Mutations of an antibody Fv modelled against a Halomonadaceae Cro/CI family regulator

The starting design was an antibody Fv, made of heavy-chain (HC) and light-chain (LC) variable domains, modelled on a patch of helices and loops of a Cro/CI family transcriptional regulator from Halomonadaceae. All structures and binding effects were computed, and none was measured.

Target sequence: MKKRHDGLLDWIKQASDEQISSTGTTRAYLKQIGYGNKVASPQIAVKVELASSGRVTRRGLRPDDWYVIWPELTASDSPPSNTPKLTPRQTPATTA

Starting design: VH: QITLKESGPTLVKPTQTLTLTCTFSGFSETETVAIDSWIRQPPGKALEWLASIYANDDKDYNPSLKSRLTVTKDTSKNQVVLTMTNMDPVDTATYYCARHDSDDDIYWGQGTLVTVSS VL: DIQMTQSPSSLSTSVGDRVTITCRASQDIYGDLAWYQQKPGKAPKLLIYDARHLHSGVASRFSGSGSGTDFTFTISSLQPEDVATYFCQQLFGLLTTFGQGTKLEIK

Structure prediction before any mutation:
């Protein structure tokens, strides 16, 4: 069963020709992504996110592997962690 | 004012390889937003999609013909080339190239009749 | 594979008559269907996209309707210049497919 991306399909209907062109592809190709017949490449996924001003996200366009491609996005979603901070090593003061 | 022109042989013998070239004119620098396709139409029958090539060089082929088809693009010459191997009389058709741009417009070439016979 | 069944295969009628052509898809294609006009010796011309939307520069006597699997193309009043073959194309599937065409003639 193919996963339809209604948010992308809705955005395509409202997007200007310039916004579509800025994604590096065509309305026809983006529709195929929206129907679930093609998966957006990482490059197209980023460009669609930018062109849609975040209305359509790259995570939503690559739900199965976004965390491998953009691991930095997992950190922005995580609760604060107690990772230790590295303290710079101080050299002992020389005694005179 | 994009125009498309198919060129290649009009008569091919069975088993030969057909090579068709689509040349684009009036093309703007936005070629990265277009999909180029080859479609054929046997006399009196439905149009049949053969292959598409995308701006990112991704390619899709009609699954029933995939082993016989190759599509390539030469952007320096503004050309898309279709190669179809092992031609047979049933492949006699008018072959069209077409370009689908970002605003849902589609531009067709005039087509070229390719006859496959002994 | 999405099959498009178009009917009728040919139609002969009079100037001024209403013409109706149908396409049926073998599965739901939502509204991703186009209608084309093709005159002998000429390239196909896009008339209607997304099932219902008239392409720029196309006469208002042409219209399309339908969604899902059943689609209709209409010429409200046939003109002599409308003699052509008409066909649909589904663009929902990765493998785009076409109806067989309807050859329209004037009696």
């Amino acid at each position: 069963m193919k996963k339809r991306h209604d948010g992308l399909l809705d955005w395509i209907k409202q997007a200007s020709d310039e916004q579509i062109s800025s994604t590096g592809t065509t309305r026809a190709y983006l529709k195929q992504i929206g129907y679930g017949n093609k998966v957006a490449s990482p490059q197209i996924a980023v460009k669609v996110e930018l062109a849609s001003s975040g209305r359509v996200t790259r995570r939503g366009l690559r739900p199965d592997d976004w965390y491998v491609i953009w691991p930095e996005l997992t950190a922005s979603d995580s609760p604060p962690s107690n990772t230790p901070k590295l303290t710079p090593r101080q050299t002992p003061a020389t005694t005179a | 004012q994009i125009t498309l022109k198919e060129s290649g042989p009009t008569l091919v013998k069975p088993t030969q390889t057909l090579t068709l070239t689509c040349t684009f004119s009036g093309f703007s620098e936005t070629e990265t937003v277009a999909i180029d396709s080859w479609i054929r139409q046997p006399p009196g029958k439905a149009l049949e999609w053969l292959a598409s090539i995308y701006a990112n060089d991704d390619k899709d082929y009609n699954p029933s013909l995939k082993s016989r088809l190759t599509v390539t693009k030469d952007t320096s010459k503004n050309q898309v080339v279709l190669t179809m191997t092992n031609m047979d009389p049933v492949d006699t058709a008018t072959y069209y190239c077409a370009r689908h741009d970002s605003d849902d417009d589609i531009y067709w070439g005039q087509g070229t009749l390719v006859t496959v016979s002994s | 594979d999405i099959q498009m069944t178009q009917s009728p295969s040919s139609l002969s009628t009079s100037v001024g008559d209403r013409v109706t052509i149908t396409c049926r898809a073998s599965q739901d294609i939502y509204g991703d269907l186009a209608w084309y006009q093709q005159k002998p010796g000429k390239a196909p011309k896009l008339l209607i996209y997304d099932a219902r939307h008239l392409h720029s520069g196309v006469a208002s006597r042409f219209s399309g309707s339908g969604s899902g699997t059943d689609f209709t193309f209409t010429i409200s009043s046939l003109q002599p210049e409308d003699v052509a073959t008409y066909f649909c194309q589904q663009l929902f599937g990765l493998l785009t497919t076409f109806g067989q065409g309807t050859k329209l003639e004037i009696k």

Residues were numbered sequentially along each chain, without an antibody numbering scheme. HC Val33 and Ile35 rested on the target stretch from Thr25 to Tyr29. In CDR-H2, HC Tyr54 lay against target Tyr29 and Lys38, and HC Asp58 and Asp60 formed salt bridges with that lysine. In CDR-H3, HC Asp103 and Asp104 met target Asp17 and Arg27, respectively. LC Tyr30 touched target Arg4, LC Asp32 hydrogen-bonded to target Tyr35, and LC Asp50 paired with target Lys31. CDR-L3 ran along target Gln32, Tyr35, Asn37 and Lys38. Each candidate was made from the best design so far and compared with it.

1. For the candidate with HC A34I, HC D60W and LC G93Y, binding was expected to be weaker than the starting design's. HC Asp60 had paired with target Lys38, while HC Ala34 had grazed target Thr26, and LC Gly93 target Gln32 and Asn37. All three replacements added bulk, and tryptophan also removed a charge suited to the lysine. The candidate could not be placed reliably on the target, and no single mutation could be blamed. None was kept.

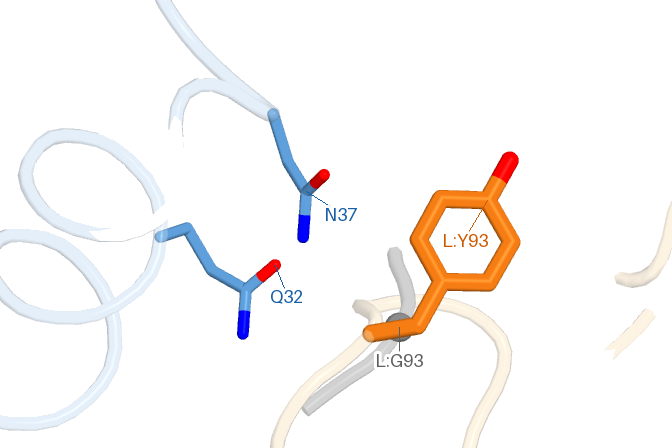
LC G93Y beside target Gln32 and Asn37, with the old residue in gray, the new side chain in orange and the target residues in blue. The close-ups each come from a single predicted structure, whose polar contacts are dashed; the description keeps to bonds found in a majority of the models.

2. HC D103Y and LC L91H were assessed together, and the verdict was a predicted loss. HC Asp103 had sat near the like charge of target Asp17, and LC Leu91 had made a backbone hydrogen bond to target Gln32. Any benefit of removing the acid was apparently outweighed by one or both new rings, but there was no dependable structure to show how. The starting design was retained.

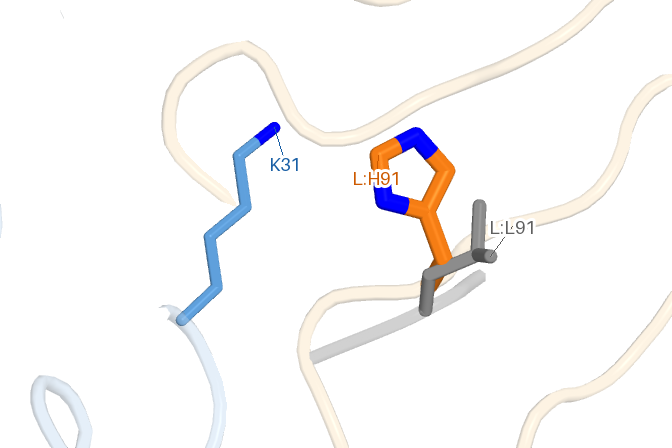
LC L91H shown with target Lys31.

3. The combination of HC Y54F, HC D103T and LC D32Y was expected to weaken binding greatly. It took the hydroxyl from the ring lying on target Tyr29 and Lys38, removed the charge near target Asp17, and put a large aromatic in place of the small acid bonded to target Tyr35. The binding mode became uncertain, the three effects could not be separated, and the candidate was dropped.

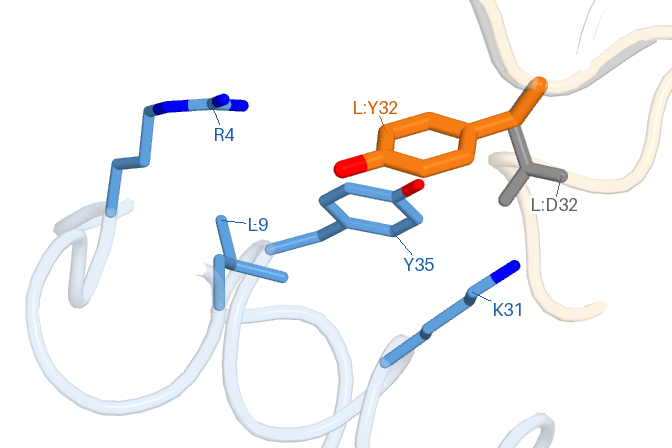
LC D32Y laid onto the earlier design's pose, with target Arg4, Leu9, Lys31 and Tyr35.

4. By prediction, LC D32M left the Fv binding the target far less tightly. LC Asp32 had both touched and hydrogen-bonded to target Tyr35, close to target Lys31. Methionine is uncharged and a poor hydrogen-bond partner. Although no trustworthy pose emerged, this lone mutation suggested that the site favored a carboxylate, which may also have mattered in candidate 3. The aspartate stayed.

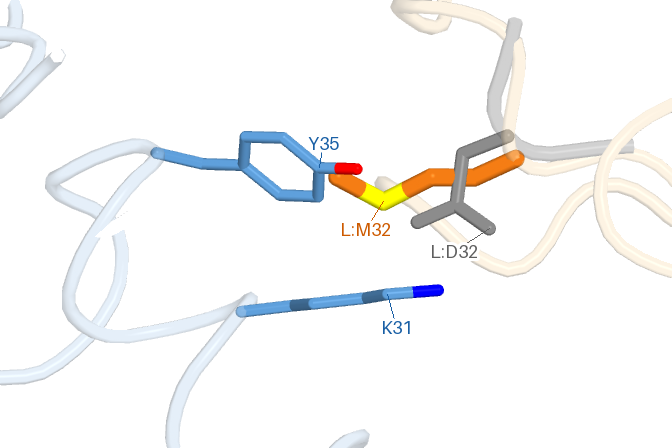
LC D32M superposed on the earlier design's pose, with target Lys31 and Tyr35.

5. For the HC D58G candidate, binding was expected to be on par with that of the best design so far. The salt bridge from HC Asp58 to target Lys38 disappeared, and glycine made no lasting contact in its place. That bridge seemed dispensable, perhaps because HC Asp60 offered the same lysine another acid. With nothing gained, the mutation was not adopted.

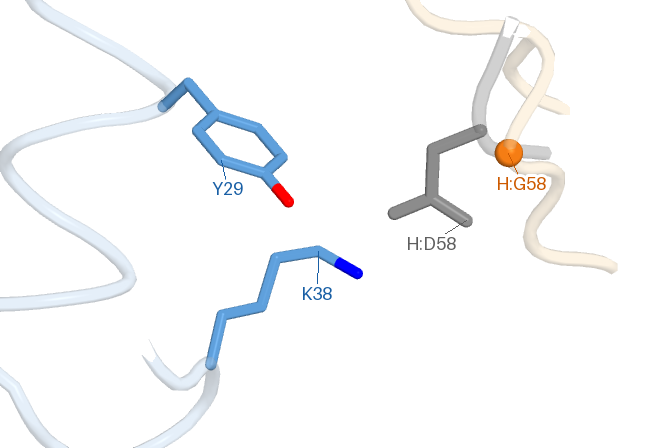
HC D58G shown with target Tyr29 and Lys38.

6. Evaluation of HC D103S returned a predicted gain. HC Asp103 had pressed a negative charge against target Asp17, whereas the small, neutral serine made no persistent target contact. The benefit therefore probably came from relief of repulsion. Tyrosine and threonine had also removed this charge, but alongside other mutations that could have masked the effect. This candidate became the best design so far.

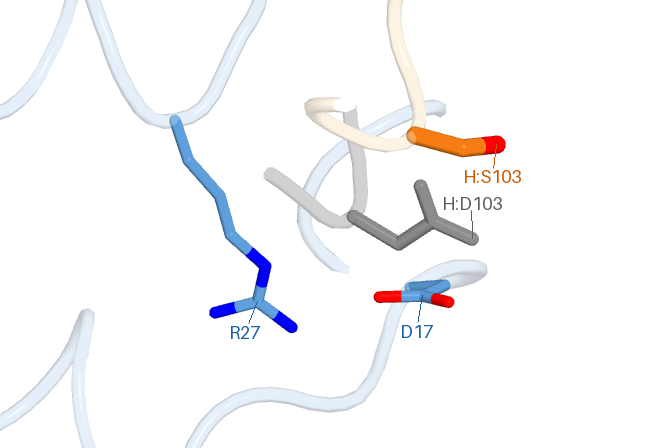
HC D103S shown with target Asp17 and Arg27.

7. HC V33I was expected to leave binding much as it was. HC Val33 lay against target Gly24 and Thr25. Isoleucine, one carbon larger, kept those contacts and reached target Ser21, which also gained a hydrogen bond from HC Ser102. The added contacts brought no clear computed advantage, for reasons the structure did not reveal, and valine was retained.

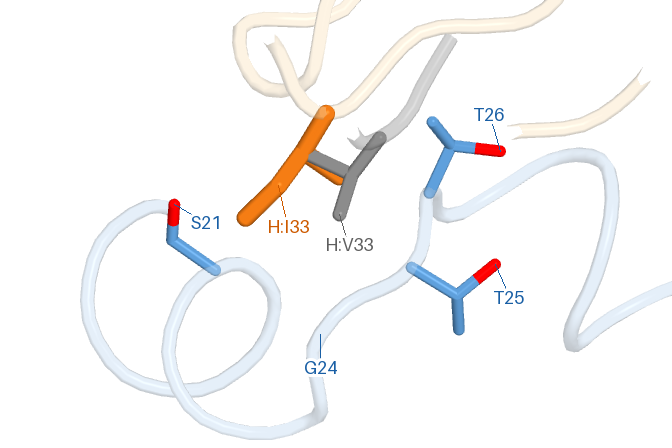
HC V33I shown with target Ser21, Gly24, Thr25 and Thr26.

8. With LC L94Y, the Fv was predicted to hold the target much less tightly. LC Leu94 had nestled against the target loop residues Asn37 and Lys38. The longer, rigid ring of tyrosine may not have fitted where a branched aliphatic side chain did, although the complex was too poorly defined to confirm a clash. The mutation was discarded.

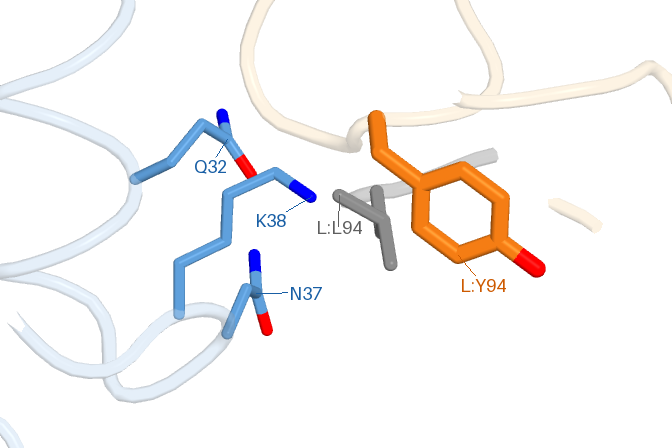
LC L94Y shown with target Gln32, Asn37 and Lys38.

9. For the candidate with HC D60E and LC L91H, binding was expected to be far weaker than that of the best design so far. Glutamate preserved the charge that had paired with target Lys38 but extended it by a methylene. Histidine put a polar ring at a position that had made a backbone hydrogen bond to target Gln32. The new contacts could not be established. LC L91H had now appeared in two unfavorable candidates, which cast suspicion on it without isolating it. Neither mutation was carried forward.

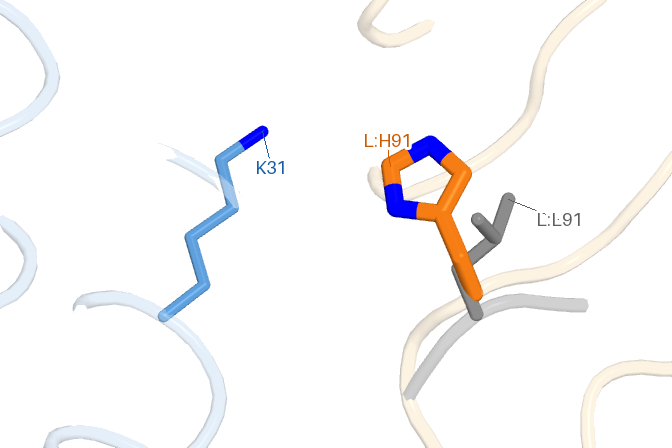
The LC L91H site in this candidate, with target Lys31.

10. HC Y54R was assessed alone, and the computed verdict was a loss. HC Tyr54 had lain against both target Tyr29 and Lys38. Arginine kept only the contact with Tyr29, and the salt bridge from HC Asp58 to target Lys38 was lost as well. A positive charge beside the lysine plausibly disturbed its pairing with the CDR-H2 acids. Since candidate 5 had tolerated losing that bridge, the bridge alone was unlikely to explain the result. Arginine was rejected.

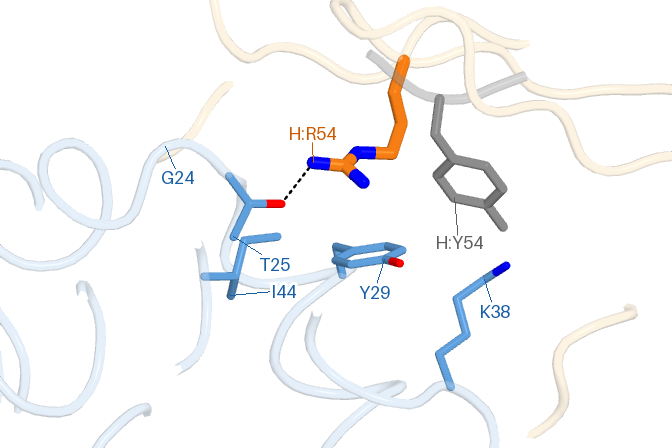
HC Y54R shown with target Gly24, Thr25, Tyr29, Lys38 and Ile44.

11. Together, HC Y54H, D101L and S102A were expected to improve binding. Like arginine, HC His54 kept the contact with target Tyr29 and gave up that with Lys38, but it was compact and probably neutral. HC Asp58 now also rested on target Tyr29. HC Leu101 only brushed target Thr26, as the aspartate had. HC Ala102 kept the serine's glancing contacts with target Ile20 and Thr25 to Arg27, and extended them to Asp17 and Ser21. A less acidic, less polar CDR-H3 may have suited this surface, but credit could not be assigned to any one mutation. All three joined HC D103S in the best design so far.

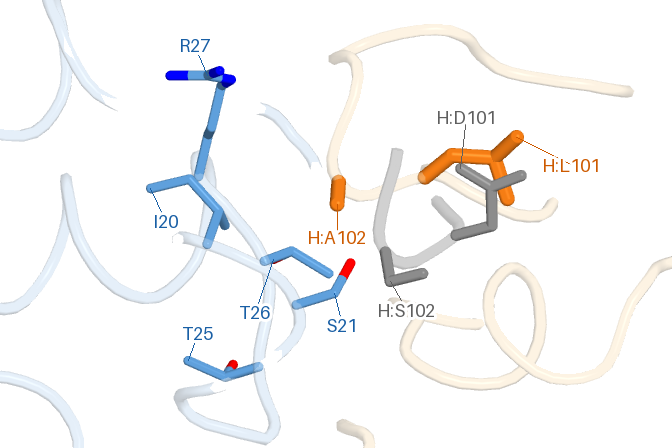
HC S102A and D101L shown with target Ile20, Ser21, Thr25, Thr26 and Arg27.

12. As modelled, HC I35M with LC L94I left the Fv binding more tightly. HC Ile35 had touched target Thr26, Ala28 and Tyr29, whereas the unbranched methionine settled on Ala28 alone. LC Ile94 met target Gln32, Asn37 and Lys38, just as leucine had in the parent, and HC Ser103 came into contact with target Asp17. A better fit of the hydrophobic side chains was possible, but the contacts did not clearly explain the gain or apportion it. Both mutations were carried forward.

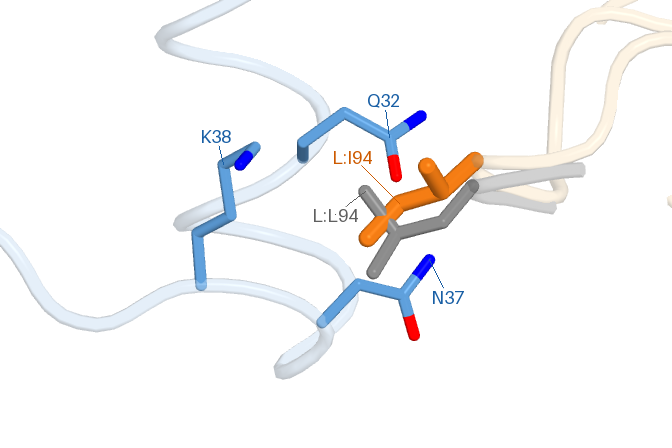
LC L94I shown with target Gln32, Asn37 and Lys38.

13. For the candidate with LC D32E, L91T and F92V, binding was expected to be about equal to that of the best design so far. By this stage LC Asp32 formed a salt bridge with target Lys31 besides its hydrogen bond to target Tyr35. Glutamate preserved both and also lay along the lysine. LC Thr91 and Val92 kept the backbone hydrogen bonds to target Gln32, and Val92 still bonded to target Asn37 and touched Tyr35. Reliance on backbone bonds may explain why smaller side chains were tolerated. LC Tyr30 gained contact with target Tyr35, and LC Ile94 a backbone bond to target Gln32, without net benefit. The set was not adopted.

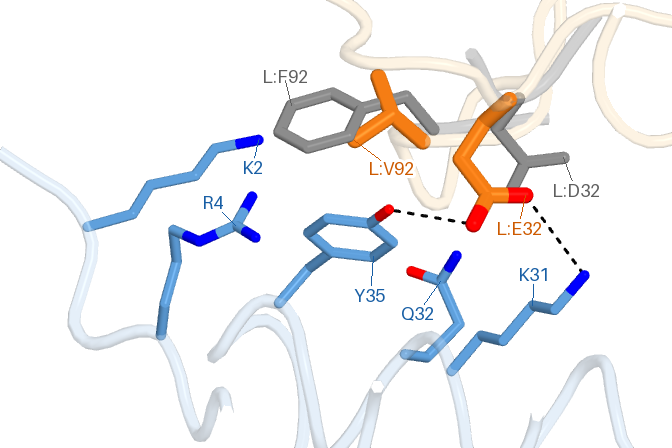
LC F92V and D32E shown with target Lys2, Arg4, Lys31, Gln32 and Tyr35.

14. LC D32E and L91T were evaluated as a pair, and the prediction was neutral. The bonds to target Lys31, Tyr35 and Gln32 again survived. LC Tyr30 gained a hydrogen bond to target Arg4 and contact with Tyr35, while HC Met35 lost touch with target Ala28, and LC Ile94 with target Gln32. These shifts may have offset one another. Comparison with candidate 13 suggested that phenylalanine and valine served about equally at LC position 92. The best design so far was unchanged.

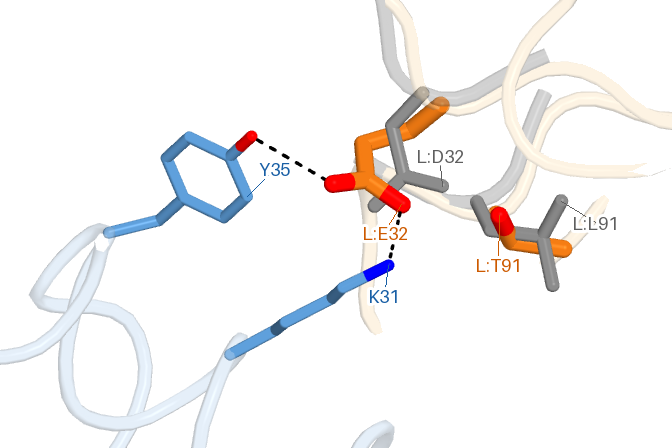
LC D32E and L91T shown with target Lys31 and Tyr35.

15. HC A55S with LC G93E and L95A was expected to make little difference to binding. HC Ser55 turned a faint contact with target Gly24 and Thr25 into a hydrogen bond to the Gly24 backbone. LC Glu93, like glycine, only skimmed target Gln32 and Asn37, and LC position 95 made no stable target contact with either side chain. LC Ile94 gained a backbone bond to target Gln32. The new bonds may merely have replaced bonds to water. These mutations were not kept.

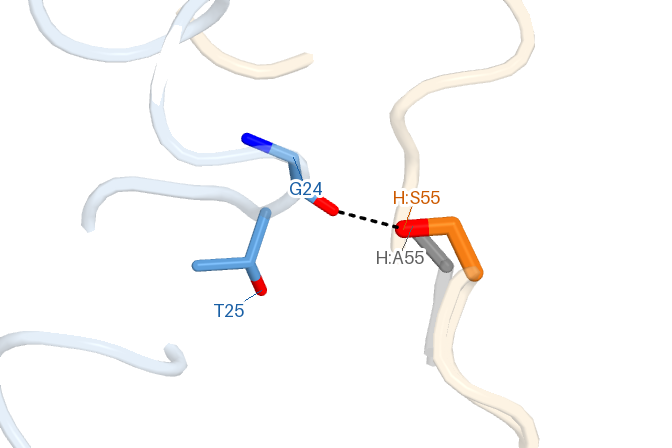
HC A55S shown with target Gly24 and Thr25.

The best design overall was candidate 12, which carried HC I35M, Y54H, D101L, S102A and D103S together with LC L94I. It was predicted to bind far better than the starting design, and its interface was modelled with confidence.

Final design: VH: QITLKESGPTLVKPTQTLTLTCTFSGFSETETVAMDSWIRQPPGKALEWLASIHANDDKDYNPSLKSRLTVTKDTSKNQVVLTMTNMDPVDTATYYCARHLASDDIYWGQGTLVTVSS VL: DIQMTQSPSSLSTSVGDRVTITCRASQDIYGDLAWYQQKPGKAPKLLIYDARHLHSGVASRFSGSGSGTDFTFTISSLQPEDVATYFCQQLFGILTTFGQGTKLEIK

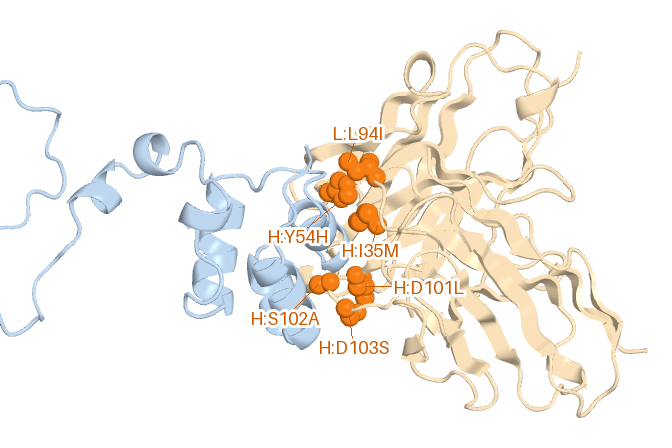
The whole final complex, with the target in pale blue, the Fv in pale orange and the side chains that differ from the start as orange spheres.

Overall, the predictions favored acids facing the target's lysines: LC Asp32 and Asp50 at target Lys31, and HC Asp58 and Asp60 at target Lys38, although HC Asp58 was dispensable when tested. LC position 32 also bonded to target Tyr35 and accepted either aspartate or glutamate. Near target Asp17, by contrast, they favored a small, neutral residue at HC position 103, and uncharged residues at HC 101 and 102 belonged to a favorable combination. The preferred design placed a compact ring at HC 54 against target Tyr29, aliphatic side chains at HC 33 and 35 against target Gly24, Thr25 and Ala28, and a branched aliphatic one at LC 94 against target Gln32, Asn37 and Lys38. LC 91 and 92 supplied backbone hydrogen bonds and tolerated smaller side chains. The predictions argued against an acid at HC 103, arginine at HC 54, tyrosine at LC 94, loss of the acid at LC 32 and, less certainly, histidine at LC 91.